The starting design is a 118-residue nanobody that sits against the C-terminal helix and tail of its target, a probable 4-carboxymuconolactone decarboxylase. All structures and outcomes described here come from a structural model and are plausible predictions that no experiment has checked.

Target sequence: MEHINQFEKGLENRKKVLGASHVEKSWASADEFNRPMQKLVTEYCWGEIWGDDTLPFKTRSMLNLAMLTAMSQHHELAAHVKGALTNGVTKDEIRAVLMQASVYCGVPLALAAFRVASQAISAYEADAAKA

Starting nanobody: QVKLEESGGGLVQAGGSLRLSCAASGRTDSINYLGWFRQTPGKERELVAAIIPTLGSTHYADSVKGRFTISRDNAKSTVYLQMNSLKPEDTAVYYCAAKRFGGEYDYWGPGTQVTVSS

Computed backbone of the complex, before any changes:
């Protein structure tokens, strides 16, 4: 593994998937307490794991949607629905992932995820109007 | 890089129609939104219409709703603006533009003039 470029690679990947404004705000608000976590997320999650070509970004996004649904991590789910759209996951594919989660994780859990996903898709659509 | 090139502008009588085209080439996989802006001299560019290729969703400025339709040719990486029931106030330079999620419209075509005579 190449460690020298993991921060730069991770920053690029994170901005591509979650949006440059979102990532810049996260780093701008970082302080001495949480900066080590921001560094770990950027280098390891986004650099090493997302940077592994074994799975394309589209596939990794769909995996995250299922896992975040299962864990009821709605804040992160909203961000990753938008990331999934950016990575070419379609609305029908998002529905299919959440329907699969309903069978394996439970209907009430998936219903909550559908509400989060609907709101995130609407926000993504609204971003088209921002000049 | 992403390159955008407009065509289809010209002179038309009020009440008439025009269809603008925007050809996109280059690293088009990096763009998430495509749109049409227009600008009259001395004013800021205004968003007229936008489309999200992955969703097919569209957005229109209030001033053009019901008269303009944005669409995309999936096979040719081309975006269209069909402009019907044109009014003299639609006279402007029309620009095709592209945006990444969470960013701004950073990719611009050179523009095409649309002139609507009364």
């Amino acid at each position: 593994m190449e460690h020298i470029n993991q921060f730069e690679k991770g920053l690029e990947n994170r901005k591509k998937v979650l949006g440059a404004s979102h990532v810049e705000k996260s780093w701008a608000s970082a302080d001495e307490f949480n900066r080590p976590m921001q560094k770990l997320v950027t280098e390891y999650c986004w650099g090493e794991i997302w940077g592994d070509d074994t799975l394309p970004f589209k596939t990794r996004s769909m995996l995250n949607l299922a896992m975040l649904t299962a864990m009821s991590q709605h804040h992160e789910l909203a961000a990753h629905v938008k990331g999934a759209l950016t990575n070419g996951v379609t609305k029908d594919e998002i529905r299919a992932v959440l329907m699969q989660a309903s069978v394996y994780c439970g209907v009430p859990l998936a219903l909550a995820a559908f509400r989060v996903a609907s709101q995130a898709i609407s926000a993504y659509e609204a971003d088209a109007a921002k000049a | 890089q992403v390159k955008l090139e407009e065509s289809g502008g010209g002179l038309v009588q009020a009440g008439g129609s025009l269809r603008l085209s925007c050809a996109a080439s280059g690293r088009t996989d990096s763009i998430n939104y495509l749109g049409w802006f227009r600008q009259t001299p001395g004013k800021e560019r205004e968003l007229v219409a936008a489309i999200i290729p992955t969703l097919g969703s569209t957005h229109y400025a209030d001033s053009v709703k019901g008269r303009f339709t944005i669409s995309r040719d999936n096979a040719k990486s081309t975006v269209y603006l069909q402009m019907n029931s044109l009014k003299p106030e639609d006279t402007a330079v029309y620009y095709c533009a592209a945006k990444r999620f969470g960013g701004e419209y950073d990719y611009w075509g050179p523009g095409t003039q649309v002139t609507v005579s009364s």

Residues are numbered sequentially along each chain, without an antibody numbering scheme. Binder Tyr33 in CDR1 and Ala50, Ile52, Ser57 and His59 in CDR2 line the target helix from Tyr124 to Ala129, while binder Leu55 reaches target Leu85, Ile121 and Glu125. In CDR3, Lys99, Gly102 and Tyr105 meet the target between Asp127 and Ala131, and binder Phe101 extends toward target Leu18 and Lys82. Framework residues Phe37 and Leu47 rest on target Ala131 and Ala129, respectively. Each mutant is made from, and compared with, the working design, meaning the best design so far.

The first mutant is T54Y+S57H+H59M, all in CDR2. Binder Thr54 grazes target Leu85 and Gly88, Ser57 hydrogen-bonds to target Glu125, and His59 rests on target Ala129. In terms of predicted binding, the combination is a step backward from the working design. Binder Tyr54 bonds to the backbone of target Leu85 and Thr86, and Met59 covers target Ala128 and Ala129, but His57 touches target Glu125 without a hydrogen bond. That loss may contribute, although the mutations cannot be separated.

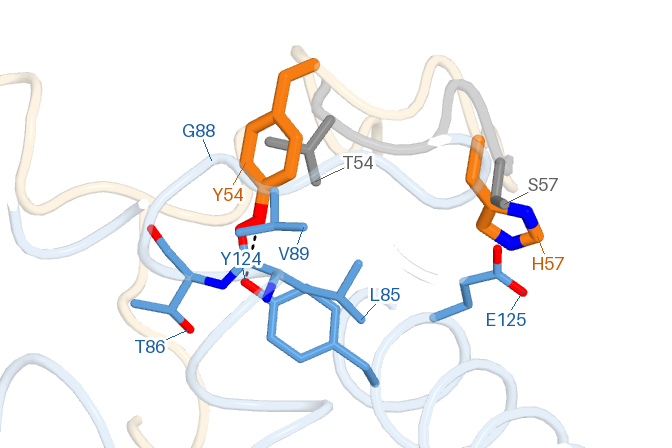
T54Y and S57H near target Leu85, Thr86, Gly88 and Glu125, with old side chains gray, new ones orange and target residues blue. The close-ups each come from a single predicted structure, whose polar contacts are dashed; the text counts only contacts that most of the models share.

G102T adds a branched side chain in CDR3, where the glycine backbone hydrogen-bonds to target Asp127. With G102T, the binder is predicted to hold the target far less firmly. The backbone bond survives, and only the contact between binder Phe101 and target Leu18 disappears. The contacts hardly explain so large a drop; the loop may need a conformation that comes most easily to glycine.

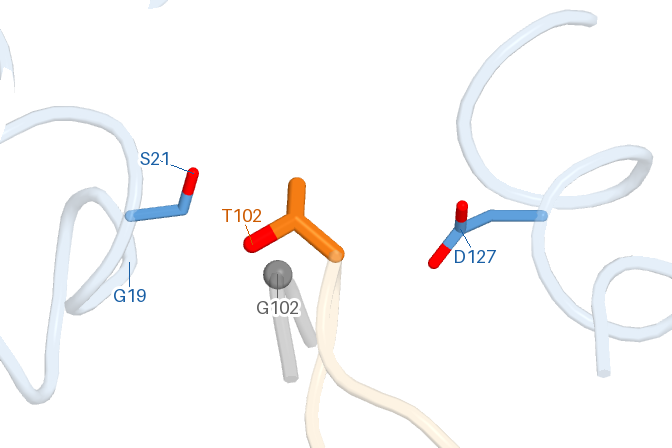
G102T with target Gly19, Ser21 and Asp127.

S57R puts a long, positive side chain in place of the serine bonded to target Glu125. Relative to the working design, computed binding deteriorates. Arg57 forms a salt bridge with that glutamate but also comes close to target Lys91. Repulsion between the like charges, or simply the added bulk, may outweigh the new pairing.

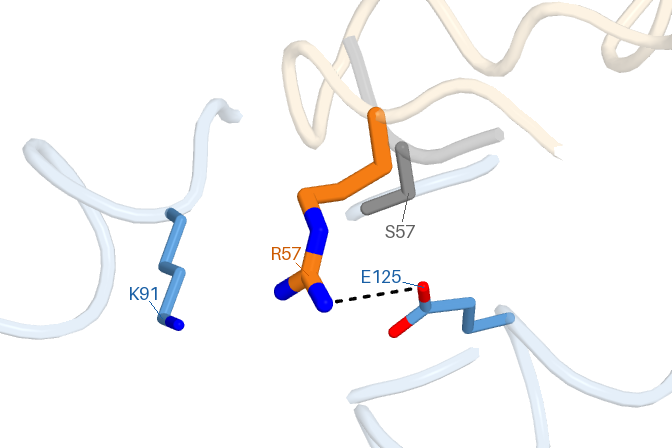
S57R with target Lys91 and Glu125.

I52N swaps a CDR2 isoleucine, which nestles against target Tyr124, Glu125 and Ala128, for a polar residue of similar size. In the model, this mutant looks like a large step backward. It cannot be placed reliably on the target, so its contacts are unknown. An amide is probably a poor substitute for a hydrocarbon on this face of the helix, since burying it costs hydrogen bonds to water.

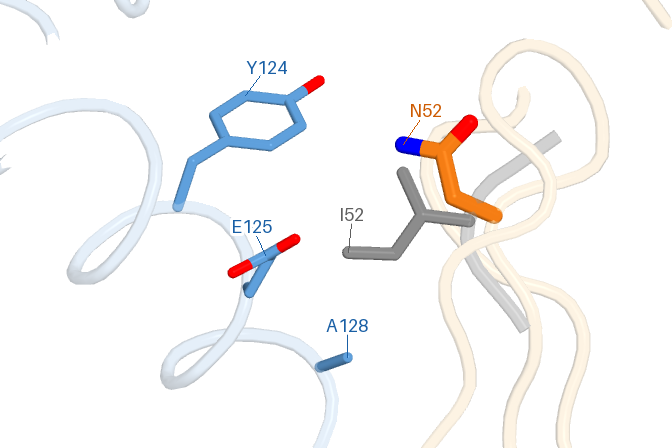
I52N laid onto the working design's pose, with target Tyr124, Glu125 and Ala128.

Y105V shortens the CDR3 residue that hydrogen-bonds to the backbone of target Ala128 and lies against target Lys130 and Ala131. The binder with Y105V is expected to underperform the working design by a wide margin. Val105 makes no lasting contact, and a new bond from binder Asn32 to the backbone of target Thr86 does not compensate. Valine presumably lacks the reach and the hydroxyl needed here.

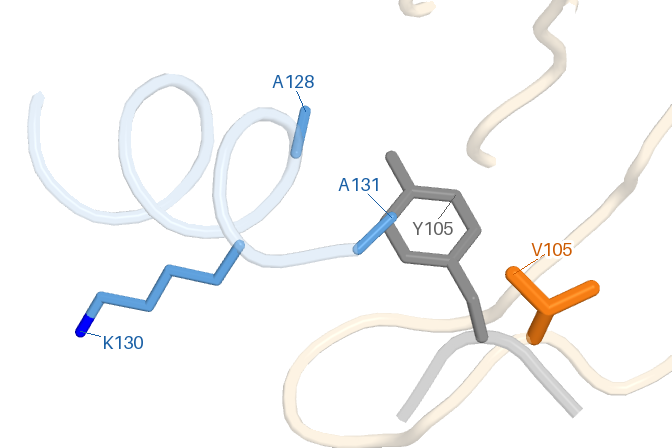
Y105V with target Ala128, Lys130 and Ala131.

K99Y replaces the CDR3 lysine that forms a salt bridge with target Asp127 and bonds to the backbone of target Asp127 and Lys130. The binder ends up with much worse predicted binding. The model settles on no dependable arrangement of the complex. A likely reason is that lysine's positive charge suits both the aspartate and the exposed carbonyls at the helix end, which a bulky, neutral ring cannot satisfy in the same way.

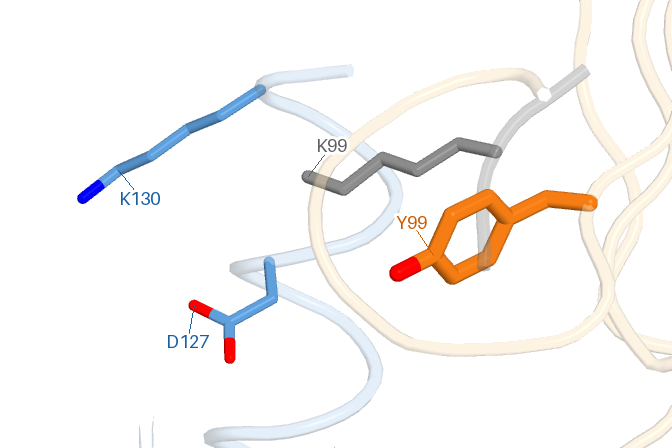
K99Y with target Asp127 and Lys130.

S57K+F101Y+G102V alters the serine bonded to target Glu125, the phenylalanine touching target Leu18, Gly19, Lys82 and Tyr124, and the glycine bonded to target Asp127. In terms of modelled binding, this is a large step backward. Binder Lys57 touches the glutamate without bonding to it, Tyr101 shifts to target Lys16, Gly19 and Ala20, and Val102 lies on target Tyr124 and Asp127. The backbone bond to the aspartate passes to binder Gly103. CDR3 appears to rearrange, perhaps for want of Gly102, though no single mutation can be blamed.

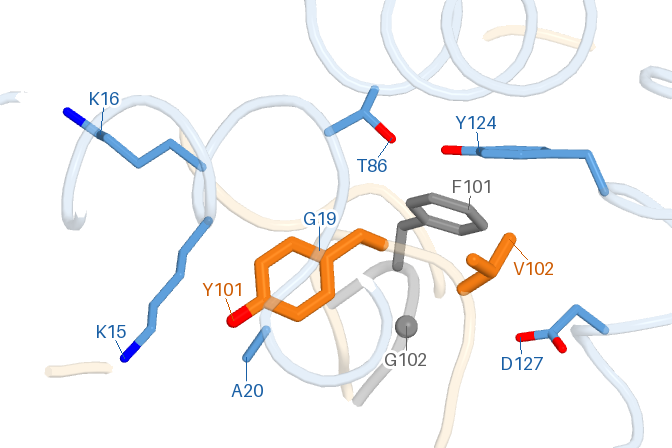
F101Y and G102V with target Lys16, Gly19, Ala20, Tyr124 and Asp127.

Y105H substitutes a smaller aromatic ring for the tyrosine that meets target Ala128, Lys130 and Ala131. With Y105H, the binder is computed to hold the target much less firmly. No trustworthy pose emerges. Histidine can donate a hydrogen bond, but it may be too short to reach the backbone that the tyrosine hydroxyl engages.

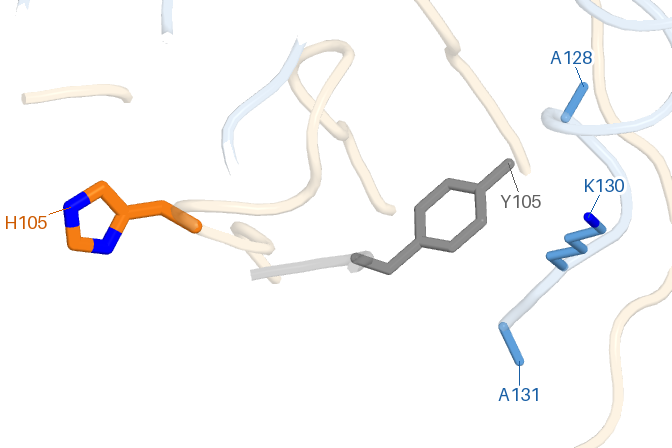
Y105H laid onto the working design's pose, with target Ala128, Lys130 and Ala131.

I52V+F101R+G102S trims the isoleucine on target Tyr124, Glu125 and Ala128, and replaces both the phenylalanine beside target Leu18 and Lys82 and the glycine bonded to target Asp127. Predicted binding deteriorates sharply relative to the working design. Binder Val52 retains only target Tyr124, and Ser102 merely brushes the target, although Arg101 gains bonds to the backbone of target Val17 and Leu18. Thinner packing and the lost aspartate bond could both contribute.

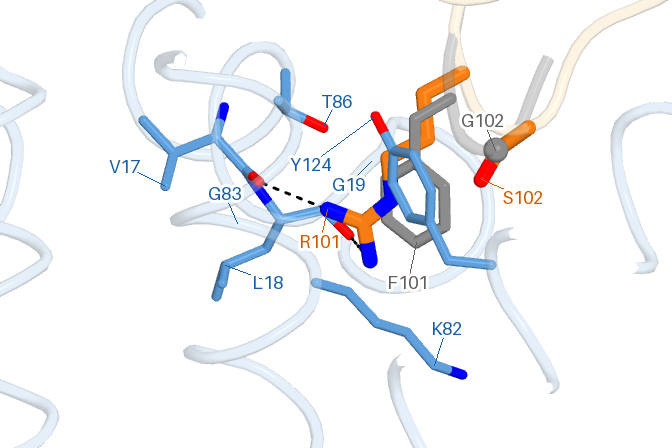
F101R and G102S with target Val17, Leu18, Gly19, Lys82 and Tyr124.

Y33T+H59R+Y105H changes every CDR. Binder Tyr33 lies across target Tyr124, Asp127 and Ala128, bonding to the backbone of the first and to the aspartate; His59 touches target Ala129, and Tyr105 meets the target's helix end and tail. This mutant looks like a major step backward in the prediction. Its placement is too uncertain to assign contacts. Because Y105H alone is already very damaging, the result says little about the other mutations.

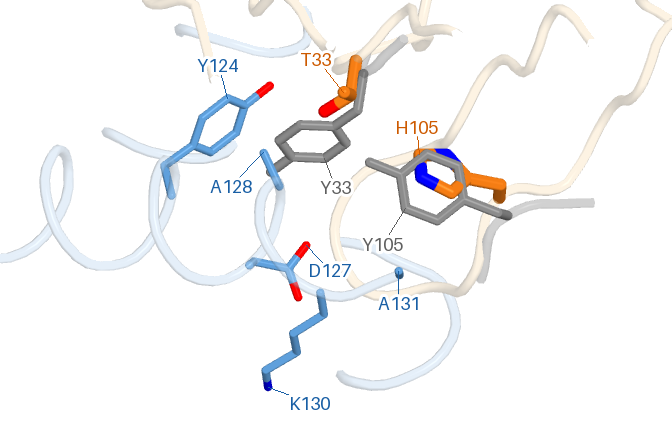
Y33T and Y105H with target Tyr124, Asp127, Ala128, Lys130 and Ala131.

A50T enlarges a CDR2 alanine that touches target Ala128. The binder with A50T roughly matches the working design in predicted binding. Thr50 keeps the same contact and adds none, suggesting that the extra atoms fit but find no useful partner. The mutation is not carried forward.

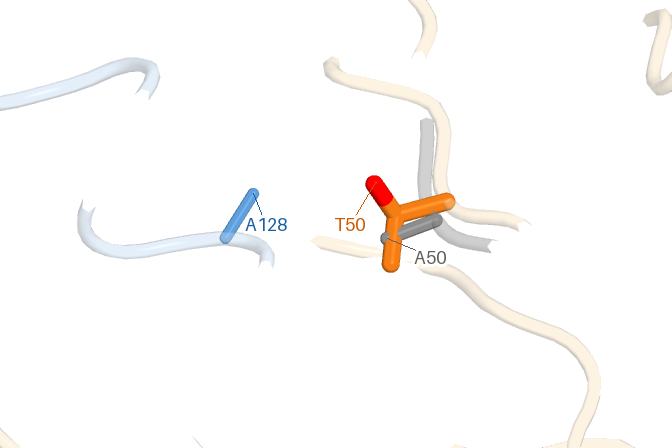
A50T with target Ala128.

Y33P removes the CDR1 ring that covers target Tyr124, Asp127 and Ala128, together with its hydrogen-bonding hydroxyl. The binder ends up binding better in the model, and this mutant becomes the working design. Pro33 touches only target Ala128, but neighbouring binder Asn32 now bonds to target Tyr124 and the backbone of target Leu85. Binder Lys99 loses its bond to target Lys130, and Phe101 leaves target Leu18. Proline may reshape or stiffen CDR1 so that the asparagine more than repays these losses.

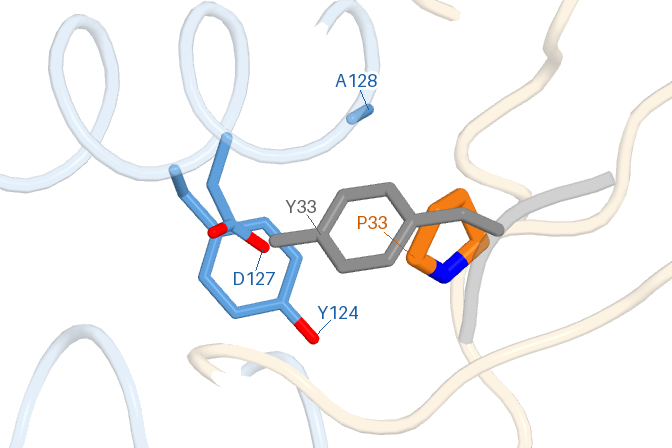
Y33P with target Tyr124, Asp127 and Ala128.

S57T adds a methyl group to the serine that bonds to target Glu125. In terms of predicted binding, it is a step backward from the Pro33 working design. Thr57 preserves the serine's contacts, while the backbone of binder Asn32 loses its bond to target Tyr124. The local contacts offer no explanation, though this result and S57R together suggest that the position favors a small side chain.

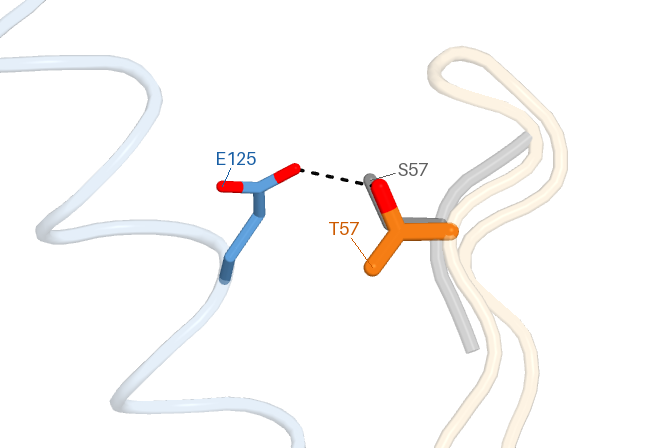
S57T with target Glu125.

P33Y+F101Y+E104P restores the CDR1 tyrosine and changes CDR3. In the working design, Pro33 touches target Ala128, Phe101 lies against target Lys82, Tyr124 and Asp127, and binder Glu104 has no stable partner on the target. With these mutations, the binder is predicted to hold the target more firmly, and all are carried forward. Binder Tyr33 regains its packing and its bond to the backbone of target Tyr124, Tyr101 keeps the phenylalanine's partners, and Pro104 just skims target Ala131. Binder Asn32 trades its previous bonds for one to the backbone of target Thr86. Proline may steady CDR3, or removing a negative charge may help on a site containing target Asp127, but no mutant isolates the cause.

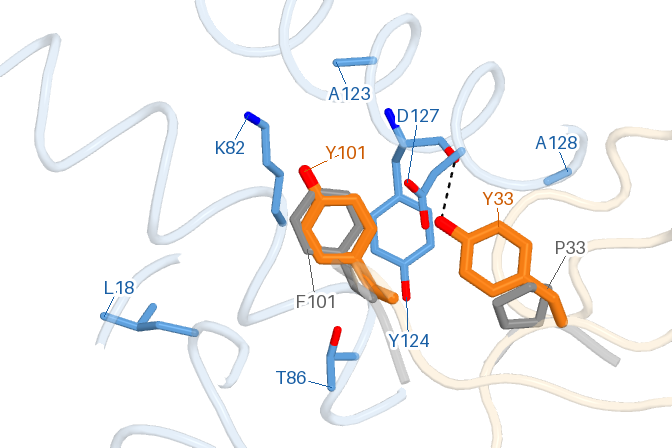
F101Y and P33Y with target Lys82, Thr86, Tyr124, Asp127 and Ala128.

T54R replaces a CDR2 threonine that now rests on target Leu85 and Gly88 and shares a backbone-to-backbone hydrogen bond with target Lys91. Relative to the working design, modelled binding deteriorates. Arg54 bonds to the backbone of target Thr86 but gives up target Leu85 and Lys91, while binder Asn32 loses its hold on that same threonine. The long side chain seems to exchange existing interactions for less valuable ones.

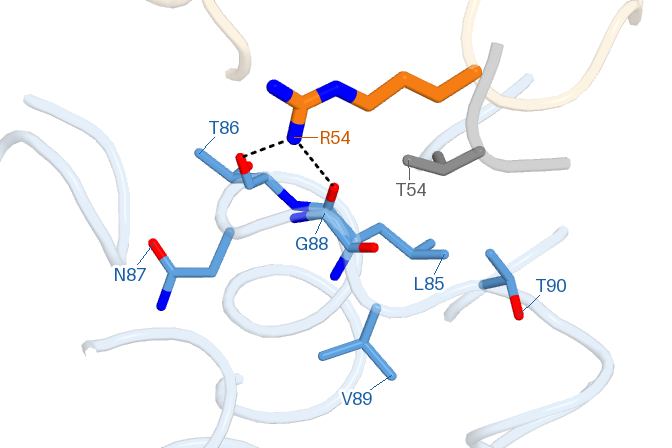
T54R with the target segment from Leu85 to Thr90.

Y105S keeps a hydroxyl but removes the ring of the CDR3 tyrosine, whose remaining contact is its bond to the backbone of target Ala128. Computationally, this mutant looks like a large step backward. The binder finds no well-defined position on the target. Taken with the valine and histidine mutants, this suggests that the hydroxyl must be presented at the end of a long, rigid side chain.

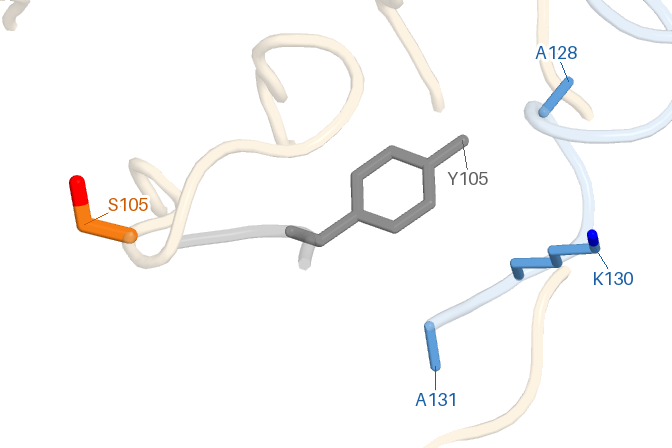
Y105S laid onto the working design's pose, with target Ala128, Lys130 and Ala131.

T54V exchanges a hydroxyl for a methyl on the threonine that meets target Leu85, Gly88 and Lys91. The binder with T54V is predicted to outbind the working design, and the mutation is kept. Val54 sits against target Leu85, Gly88 and Thr90, and binder Ile52 regains target Ala128, although the bonds to the backbone of target Lys91 and Thr86 are lost. A compact, nonpolar side chain probably fits this patch better than a polar or long one.

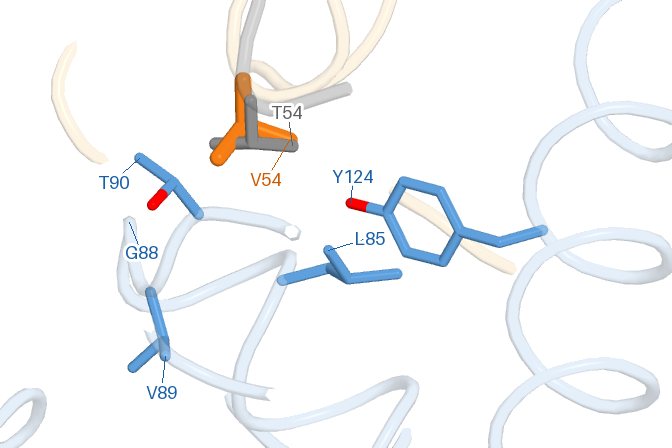
T54V with target Leu85, Gly88, Val89, Thr90 and Tyr124.

The best design overall is T54V+F101Y+E104P, with position 33 back at its original tyrosine. It is predicted to bind far better than the starting nanobody, and its interface is modelled with confidence.

Final nanobody: QVKLEESGGGLVQAGGSLRLSCAASGRTDSINYLGWFRQTPGKERELVAAIIPVLGSTHYADSVKGRFTISRDNAKSTVYLQMNSLKPEDTAVYYCAAKRYGGPYDYWGPGTQVTVSS

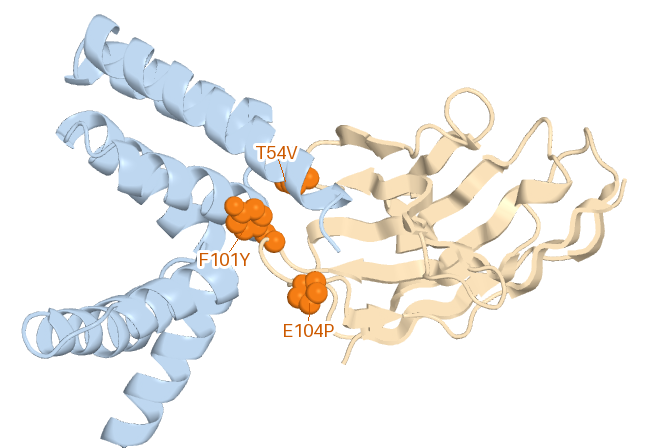
The whole final complex, with the target pale blue, the binder pale orange and the side chains that differ from the start as orange spheres.

The predictions favor a binder that grips the end of the target's last helix, with a positive Lys99 paired to target Asp127, a glycine at 102 offering its backbone to the same aspartate, and a full-length Tyr105 reaching the backbone of target Ala128. Along the helix they favor hydrophobic Ile52 in the binder, supported by the untested Leu55, and a small, hydrogen-bonding Ser57 facing target Glu125. Compact, nonpolar Val54 suits the patch around target Leu85. Binder position 33 can work as tyrosine or proline, position 50 tolerates threonine, and aromatic Tyr101 with Pro104 is supported only in combination. The changes to avoid are a polar residue at binder position 52, long side chains at 54, anything larger than serine at 57, a neutral ring at 99, a side chain at 102, and a shorter residue at 105.